# Mutations in a nanobody against a Streptomyces AraC/XylS-type protein

The target is an HTH araC/xylS-type domain-containing protein from Streptomyces: MERALPEETRQRGTAERVRSFIRQNLHDPELAPPVVAAAHHISLSYLHRIFQQESPGETVGAWIRGRHLEGARRDLADPALRGLPGHALAARWGYPRASDFTRAFRPAYGLPPTEYRFQVLPCDGA

The starting nanobody, numbered sequentially along its chain, is: QVQLVESGGGLVQAGGSLRLSCAASGSSFTIGDMGWYRQAPGKQREVVATSFEDGNTVYADSVKGRFTISRDNDKNTVDLQMNNLKPEDTADYYCRAIPFYGGIVISSYWGQGTQVTVSS

Modelled complex:
């Protein structure tokens, strides 16, 4: 389709659209690399390649999981969501098992999700 | 490329204080989270304190009430005020920064470390 554009320019444009699509759909716990590839009519292998060239050392799946984890962290700190249990918040971001959530959260942020929430919502007291 | 430069380490007697500082430099970017980790000889690196991009802070249990993290977003610096130091605080202290990257995966940059030794 885009023979009029240099390969590097075409790949950069696709990568930017992929990142924008991911940001716009982060609320969807089913968001995953095959869904992203299908939405952009590209193969999974091609998605991996263009993402690696733009972000060496990361896979698109790891990036999505990282964005989901950050979303969960922000929700844990949100006073408006104080009434929701931490595991329910994690499940909304694609972490349906509490053990998987803790296993991802602690290395990323240095402490478990329950300790994080306890510290950042001081009105909750203890 | 982000470069992190720590300063303020040294030798101090138990009960004393030190202030660590970390400055981030490099191309134009906004840093998201900044924090301090430490590694004592023979132990795993552990979080000491983190200042998150949204303004929240967290501390390791062992330093709560004694250490205070603060950051200056205009200068891209993060400081750790360490009071009532104990011999068990002896470690290499590392600055960590995660740039705000507009949709790119969370990545960490680490400083080279600054040694803190607390003598009894």
């Amino acid at each position: 389709m885009e023979r009029a554009l240099p390969e590097e320019t075409r790949q950069r444009g696709t990568a930017e659209r992929v990142r924008s699509f991911i940001r716009q759909n982060l609320h969807d716990p089913e968001l995953a690399p095959p869904v992203v590839a299908a939405a952009h009519h590209i193969s999974l292998s091609y998605l991996h390649r263009i993402f690696q060239q733009e972000s060496p050392g990361e896979t698109v799946g790891a990036w999505i999981r990282g964005r989901h984890l950050e979303g969960a962290r922000r929700d844990l700190a949100d006073p408006a969501l104080r009434g929701l249990p931490g595991h329910a918040l994690a499940a909304r971001w694609g972490y349906p098992r509490a053990s998987d959530f803790t296993r991802a959260f602690r290395p990323a942020y240095g402490l478990p999700p329950t300790e994080y929430r306890f510290q950042v919502l001081p009105c909750d007291g203890a | 490329q982000v470069q992190l430069v720590e300063s303020g380490g040294g030798l101090v007697q138990a009960g004393g204080s030190l202030r660590l500082s970390c400055a981030a430099s490099g191309s134009s970017f906004t840093i998201g989270d900044m924090g301090w980790y430490r590694q004592a000889p023979g132990k795993q690196r552990e979080v000491v304190a983190t200042s998150f991009e949204d303004g929240n802070t967290v501390y390791a249990d062992s330093v709560k009430g004694r250490f205070t993290i603060s950051r200056d977003n205009d200068k891209n610096t993060v400081d750790l005020q360490m009071n009532n130091l104990k011999p068990e605080d002896t470690a290499d202290y590392y600055c960590r920064a995660i740039p705000f990257y507009g949709g790119i995966v969370i990545s960490s940059y680490w400083g080279q470390g600054t040694q803190v030794t607390v003598s009894s």

All structures and binding outcomes here are computed predictions, not measurements.

## Threonine in place of Tyr59, asparagine in place of Ser107

Predicted affinity falls sharply relative to the starting design. Binder Tyr59 originally makes a backbone hydrogen bond to target Gln119, while Ser107 only grazes target Glu58. The candidate cannot be placed reliably, and since a backbone bond need not depend on the side chain, these contacts leave the loss unexplained.

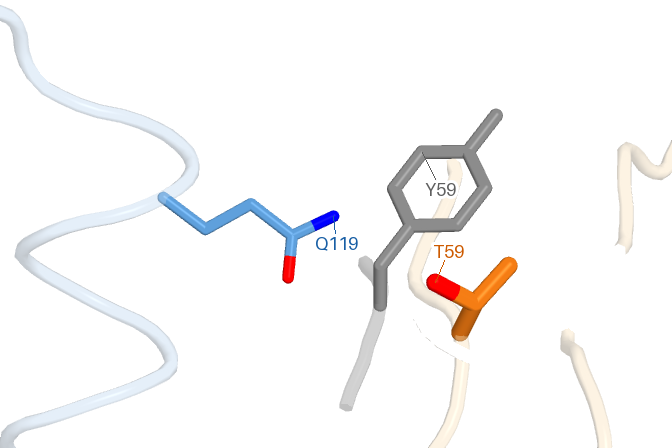
Threonine (orange) in place of Tyr59 (gray), with target Gln119 (blue). Only one of the repeated predictions is pictured each time, with dashes for its possible hydrogen bonds; the text counts only contacts that most of the models share.

## Methionine in place of Arg96, phenylalanine in place of Ile104

This pair is predicted to be strongly deleterious. Binder Arg96 hydrogen-bonds to the backbone of target Ala108, which methionine's side chain cannot do. Phenylalanine adds bulk where Ile104 brushes the target around Trp63. Either could matter, but the new pose is uncertain.

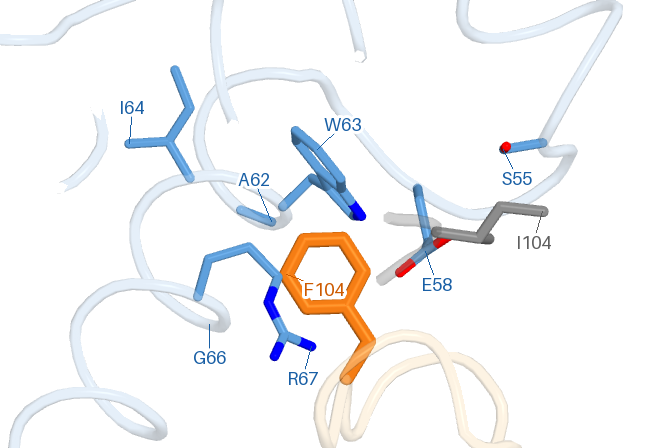
Phenylalanine in place of Ile104, overlaid on the earlier pose near target Glu58 and Trp63.

## Asparagine in place of Gly103, leucine in place of Val105

By the model, this candidate is far less likely to bind than the starting design. Both original residues lightly touch target Trp63. No dependable pose emerges, though losing glycine may restrict the shapes open to the binder's CDR3 loop.

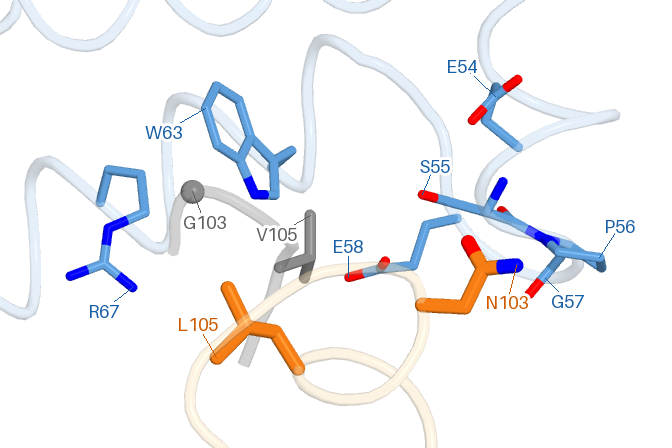
Asparagine and leucine in place of Gly103 and Val105, overlaid near target Glu58 and Trp63.

## Tyrosine in place of Asp54, histidine in place of Val105

The result is a large predicted loss. Binder Asp54 forms a salt bridge with target Arg73 that neutral tyrosine cannot preserve. This is a plausible cause, although the candidate's placement is unclear and the histidine may contribute.

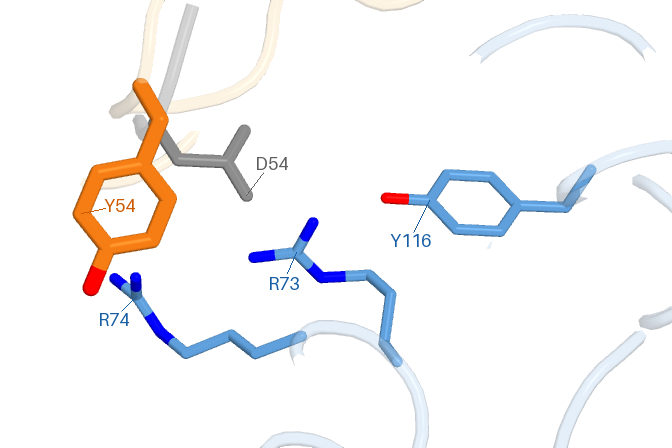
Tyrosine in place of Asp54, superimposed beside target Arg73 and Arg74.

## Threonine, aspartate, isoleucine and tyrosine in place of Phe52, Glu53, Asn56 and Val105

Predicted affinity is much lower than at the start. There, binder Phe52 rests against target Arg73, Tyr109 and Tyr116, Glu53 pairs with target Arg74, and Asn56 meets target Val120. Removing the ring and shortening the acid could undermine this CDR2 patch, but the model offers no trustworthy arrangement to inspect.

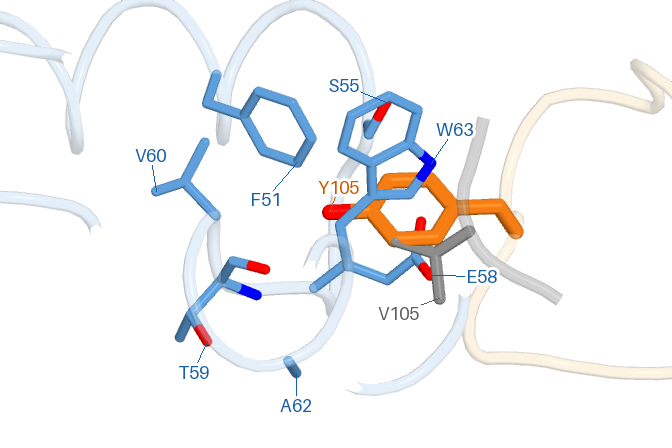
Tyrosine in place of Val105, laid onto the earlier pose near target Glu58 and Trp63.

## Phenylalanine in place of Tyr59, isoleucine in place of Val105

These mutations are predicted to be beneficial, and both are carried forward in the best design so far. Binder Phe59 keeps the backbone bond to target Gln119, so that contact needs no hydroxyl. Whereas Val105 skims target Glu58 and Trp63, Ile105 settles against target Pro107 and Ala108. This nonpolar contact may explain the gain, though neither mutation is tested alone.

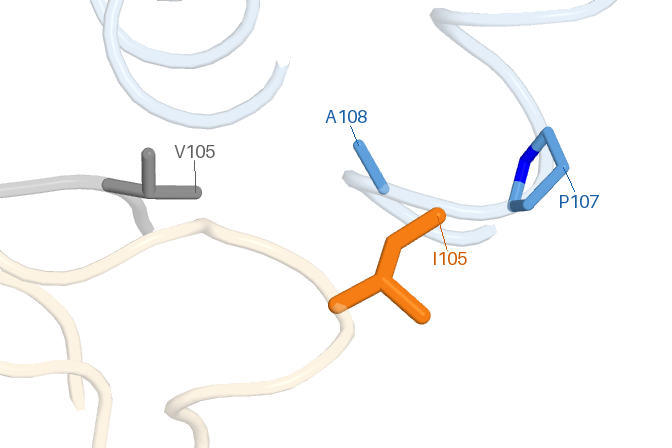
Isoleucine in place of Val105, with both binders superimposed beside target Pro107 and Ala108.

## Glycine, histidine, methionine and threonine in place of Arg96, Tyr101, Gly102 and Ser107

Predicted affinity falls far below that of the best design so far. In that design, the four binder residues hydrogen-bond to target Ala108, Trp63, Arg67 and Glu58, respectively, and Tyr101 also lies against target Arg23 and Trp63. Disturbing so much of CDR3 leaves no reliable pose and no identifiable single cause.

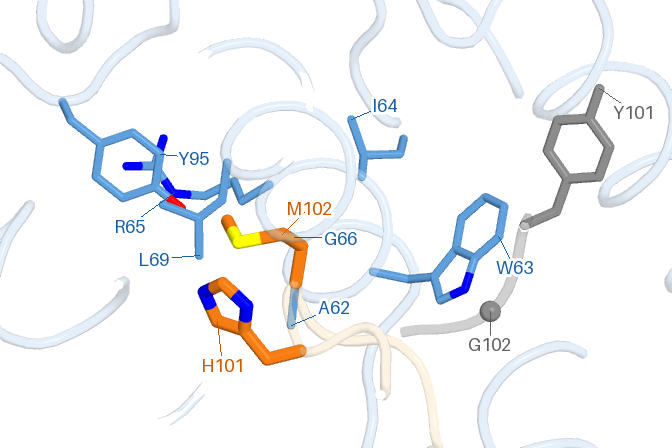
Histidine and methionine in place of Tyr101 and Gly102, overlaid near target Trp63 and Gly66.

## Glutamate in place of Asp54, aspartate in place of Pro99

The pair brings a predicted loss and is not retained. The longer Glu54 reaches both Arg73 and Arg74 of the target, and binder Phe100 gains contact with target Glu70. However, Asp99 lacks proline's faint contact with target Arg67, Tyr101 loses its backbone bond to target Trp63, and Ile105 leaves target Pro107. A rearranged CDR3 may outweigh the extra salt bridge.

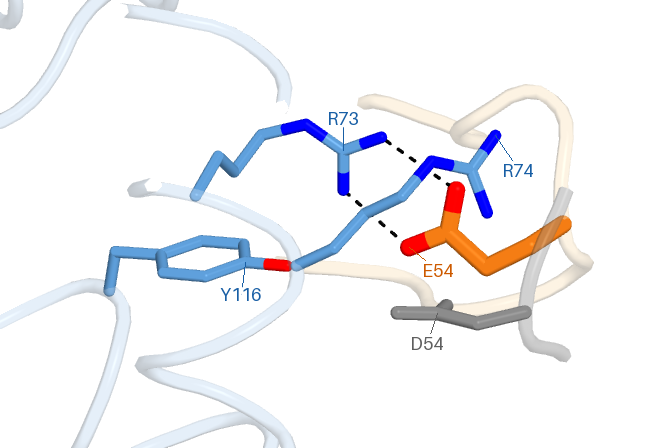
Glutamate in place of Asp54, with target Arg73, Arg74 and Tyr116.

## Isoleucine, lysine, threonine and serine in place of Val58, Phe100, Tyr101 and Gly102

Predicted affinity rises, and all four mutations join the best design so far. Binder Ile58 covers target Leu111, Tyr116 and Gln119 as valine does, perhaps more fully with its extra carbon. Binder positions 100 to 102 exchange backbone bonds to target Trp63 and Arg67 for glancing contacts, and Ile105 loses target Pro107. The contacts therefore do not readily explain the gain.

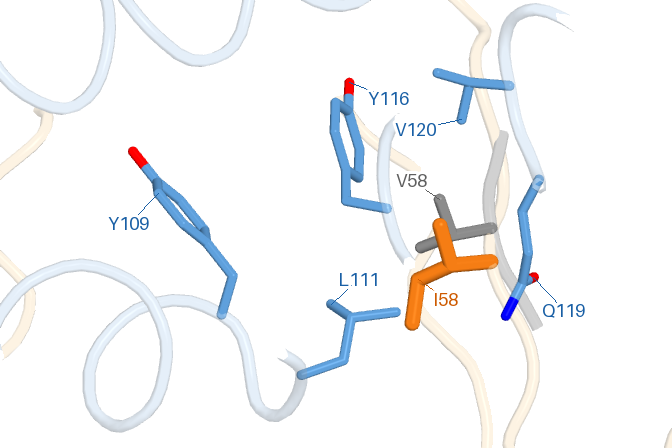
Isoleucine in place of Val58, with target Leu111, Tyr116 and Gln119.

## Proline in place of Asn56, glycine in place of Ile104

The model makes this candidate much less likely to bind. Binder Asn56 sits against target Val120, while Ile104 only brushes target Trp63 and Gly66. Proline constrains the backbone and might distort CDR2, although the resulting geometry is uncertain.

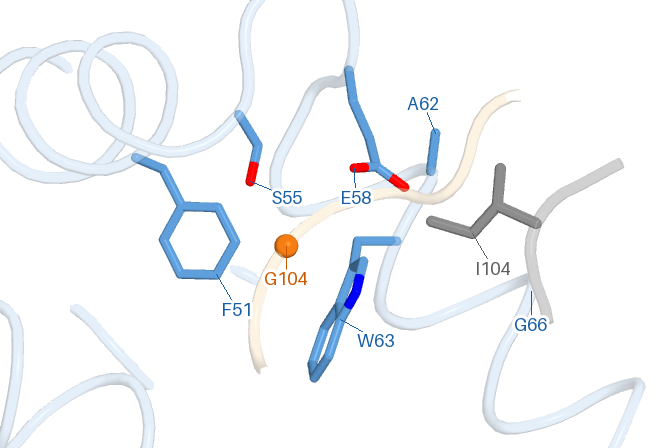
Glycine in place of Ile104, superimposed near target Trp63 and Gly66.

## Tryptophan, asparagine, leucine and asparagine in place of Phe52, Phe59, Ile105 and Ser107

Together these are predicted to be highly deleterious. Tryptophan may be too large for the site of binder Phe52 among target Arg73, Tyr109 and Tyr116. The candidate also loses its ring at 59 and reshapes the side chain touching target Ala108. Without a credible pose, these explanations remain tentative.

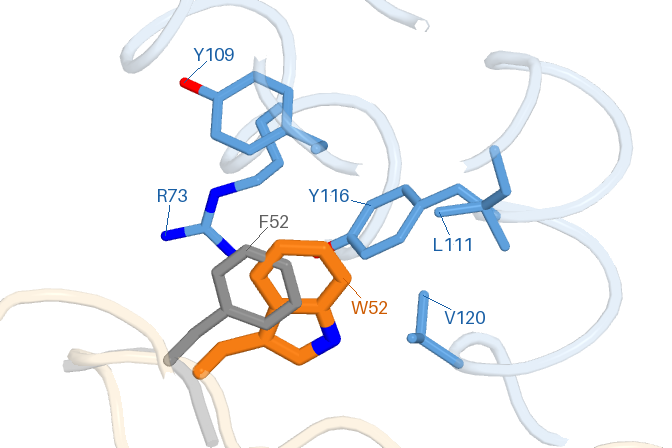
Tryptophan in place of Phe52, with target Arg73, Tyr109 and Tyr116.

## Isoleucine in place of Asp54, serine in place of Thr57

A steep predicted loss follows. Binder Thr57 scarcely reaches target Gln119 and Val120, so removal of the charge pairing Asp54 with target Arg73 seems the likelier cause. As with tyrosine at 54, the model cannot position the binder with confidence.

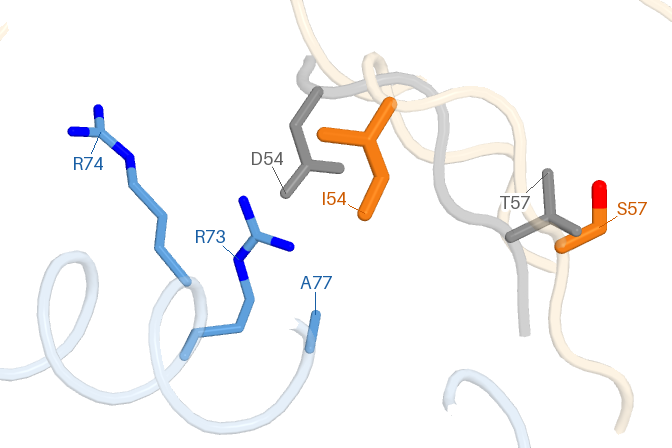
Isoleucine and serine in place of Asp54 and Thr57, with target Arg73, Arg74 and Ala77.

## Tyrosine in place of Ile58, arginine in place of Lys100

Predicted affinity is far lower than for the best design so far. Arginine preserves the charge of binder Lys100, which hardly meets target Arg67. Tyrosine is the more drastic mutation and may crowd target Leu111, Tyr116 and Gln119, though no firm pose confirms this.

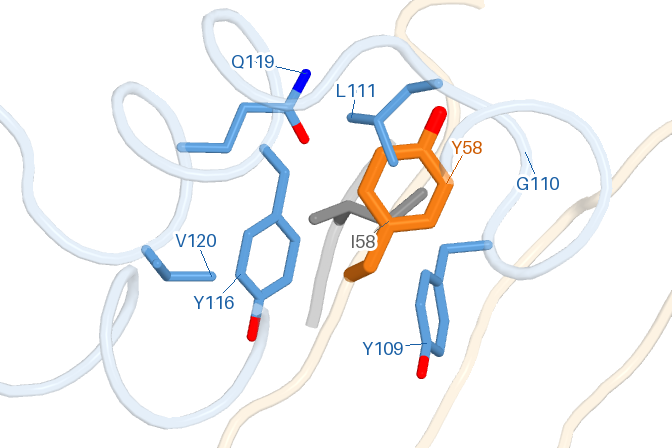
Tyrosine in place of Ile58, with target Leu111, Tyr116 and Gln119.

## Glutamate in place of both Phe52 and Ile104

Predicted affinity falls steeply. The binder gives up its aromatic contact with target Tyr109 and Tyr116, and gains another charge near target Trp63. The pose is unresolved, but burying carboxylates against aromatic surfaces would probably be costly.

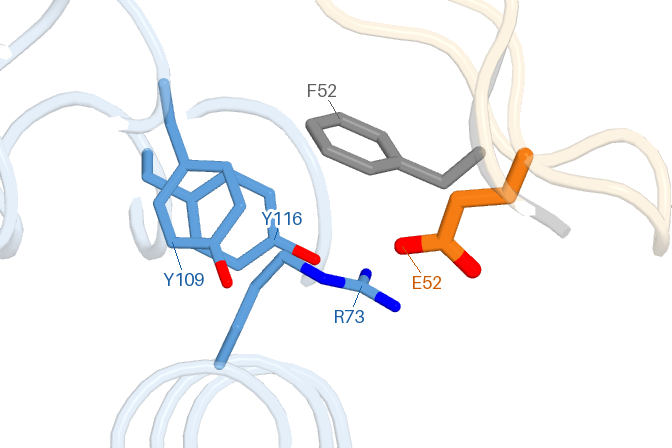
Glutamate in place of Phe52, overlaid beside target Arg73, Tyr109 and Tyr116.

## Proline in place of Asn56, alanine in place of Ser102

This combination is predicted to be severely deleterious. Binder Ser102 has only a marginal contact with target Glu58 to lose. Both candidates carrying Pro56 lack a convincing pose, which suggests, without proving, that proline is poorly tolerated beside target Val120.

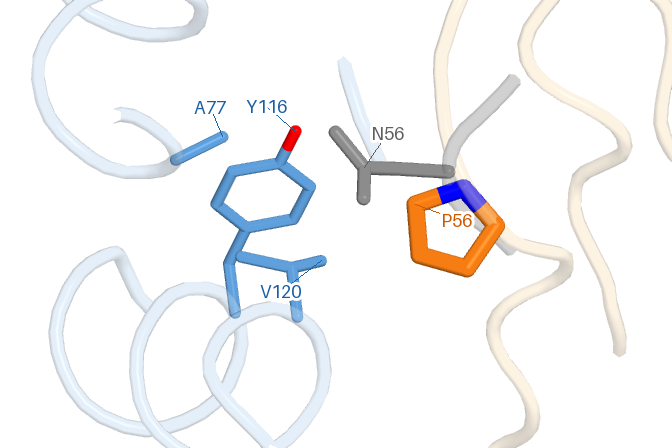
Proline in place of Asn56, with target Ala77, Tyr116 and Val120.

## Leucine in place of Phe59, valine in place of Ile104

The predicted loss is large. Binder Leu59 retains the backbone bond to target Gln119, and Val104 still grazes target Gly66, losing only a faint touch on Trp63. These small differences do not account for the outcome. An aromatic ring at 59 may instead support the nanobody's own structure.

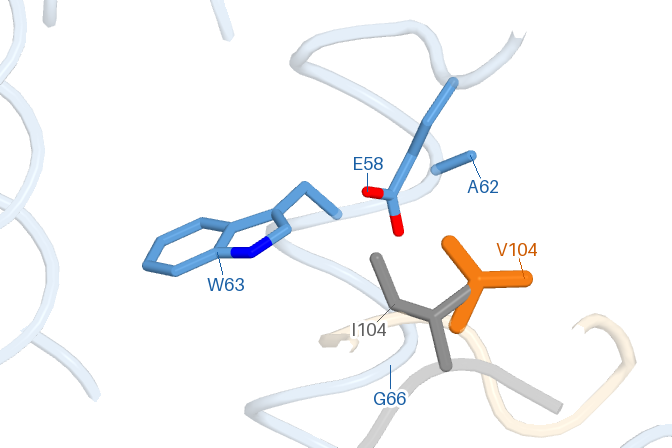
Valine in place of Ile104, with target Trp63 and Gly66.

## Serine in place of Thr30, glycine in place of Ile104

Predicted affinity is higher, and both mutations are kept. Binder position 30 makes no persistent target contact before or after. Gly104 lightly touches target Glu58 instead of Trp63 and Gly66, while binder Ile105 regains target Pro107, perhaps because glycine lets the loop settle. The earlier loss with Gly104 thus more probably reflects the accompanying proline.

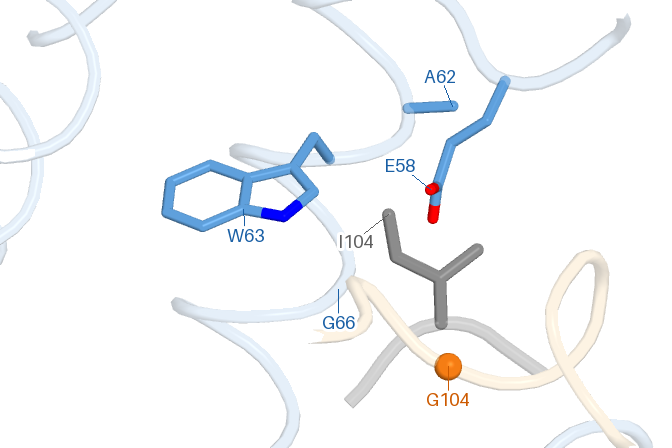
Glycine in place of Ile104, with target Glu58, Trp63 and Gly66.

## The resulting design and the target's preferences

This last candidate is the best overall, with far higher predicted affinity than the start and a moderately confident modelled interface. It carries Ser30, Ile58, Phe59, Lys100, Thr101, Ser102, Gly104 and Ile105.

Its sequence is: QVQLVESGGGLVQAGGSLRLSCAASGSSFSIGDMGWYRQAPGKQREVVATSFEDGNTIFADSVKGRFTISRDNDKNTVDLQMNNLKPEDTADYYCRAIPKTSGGIISSYWGQGTQVTVSS

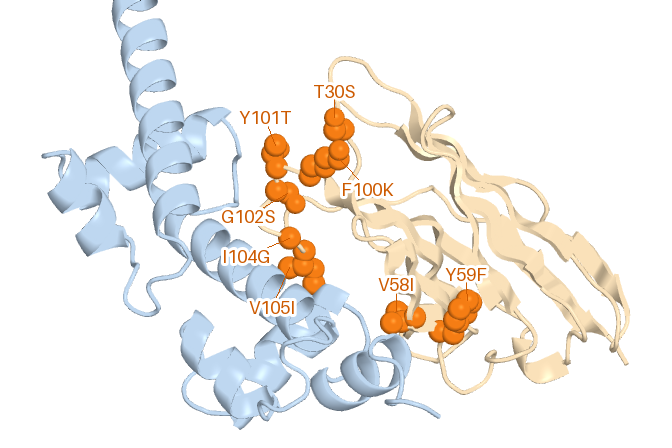
The final complex, with the target pale blue, the binder pale orange and mutated side chains as orange spheres.

The predictions favor a largely conserved CDR2: phenylalanine at 52 against target Arg73, Tyr109 and Tyr116, acids at 53 and 54 facing target Arg74 and Arg73, and asparagine at 56 beside target Val120. They also favor a branched aliphatic residue at 58 against target Leu111, Tyr116 and Gln119, and an aromatic residue at 59.

In CDR3, they favor arginine at 96 bonding to the backbone of target Ala108, glycine at 104, and isoleucine at 105 against target Pro107 and Ala108. In the final model, binder residues 101, 102 and 103 make backbone hydrogen bonds to target Trp63, Arg67 and Glu58, respectively, and binder Ile106 and Ser107 also engage that glutamate.

Because mutations always come in groups, these preferences are inferences. Within that limit, the predictions argue against replacing binder Phe52 or Arg96, removing the charge at 54 or the ring at 59, and introducing proline at 56 or tyrosine at 58.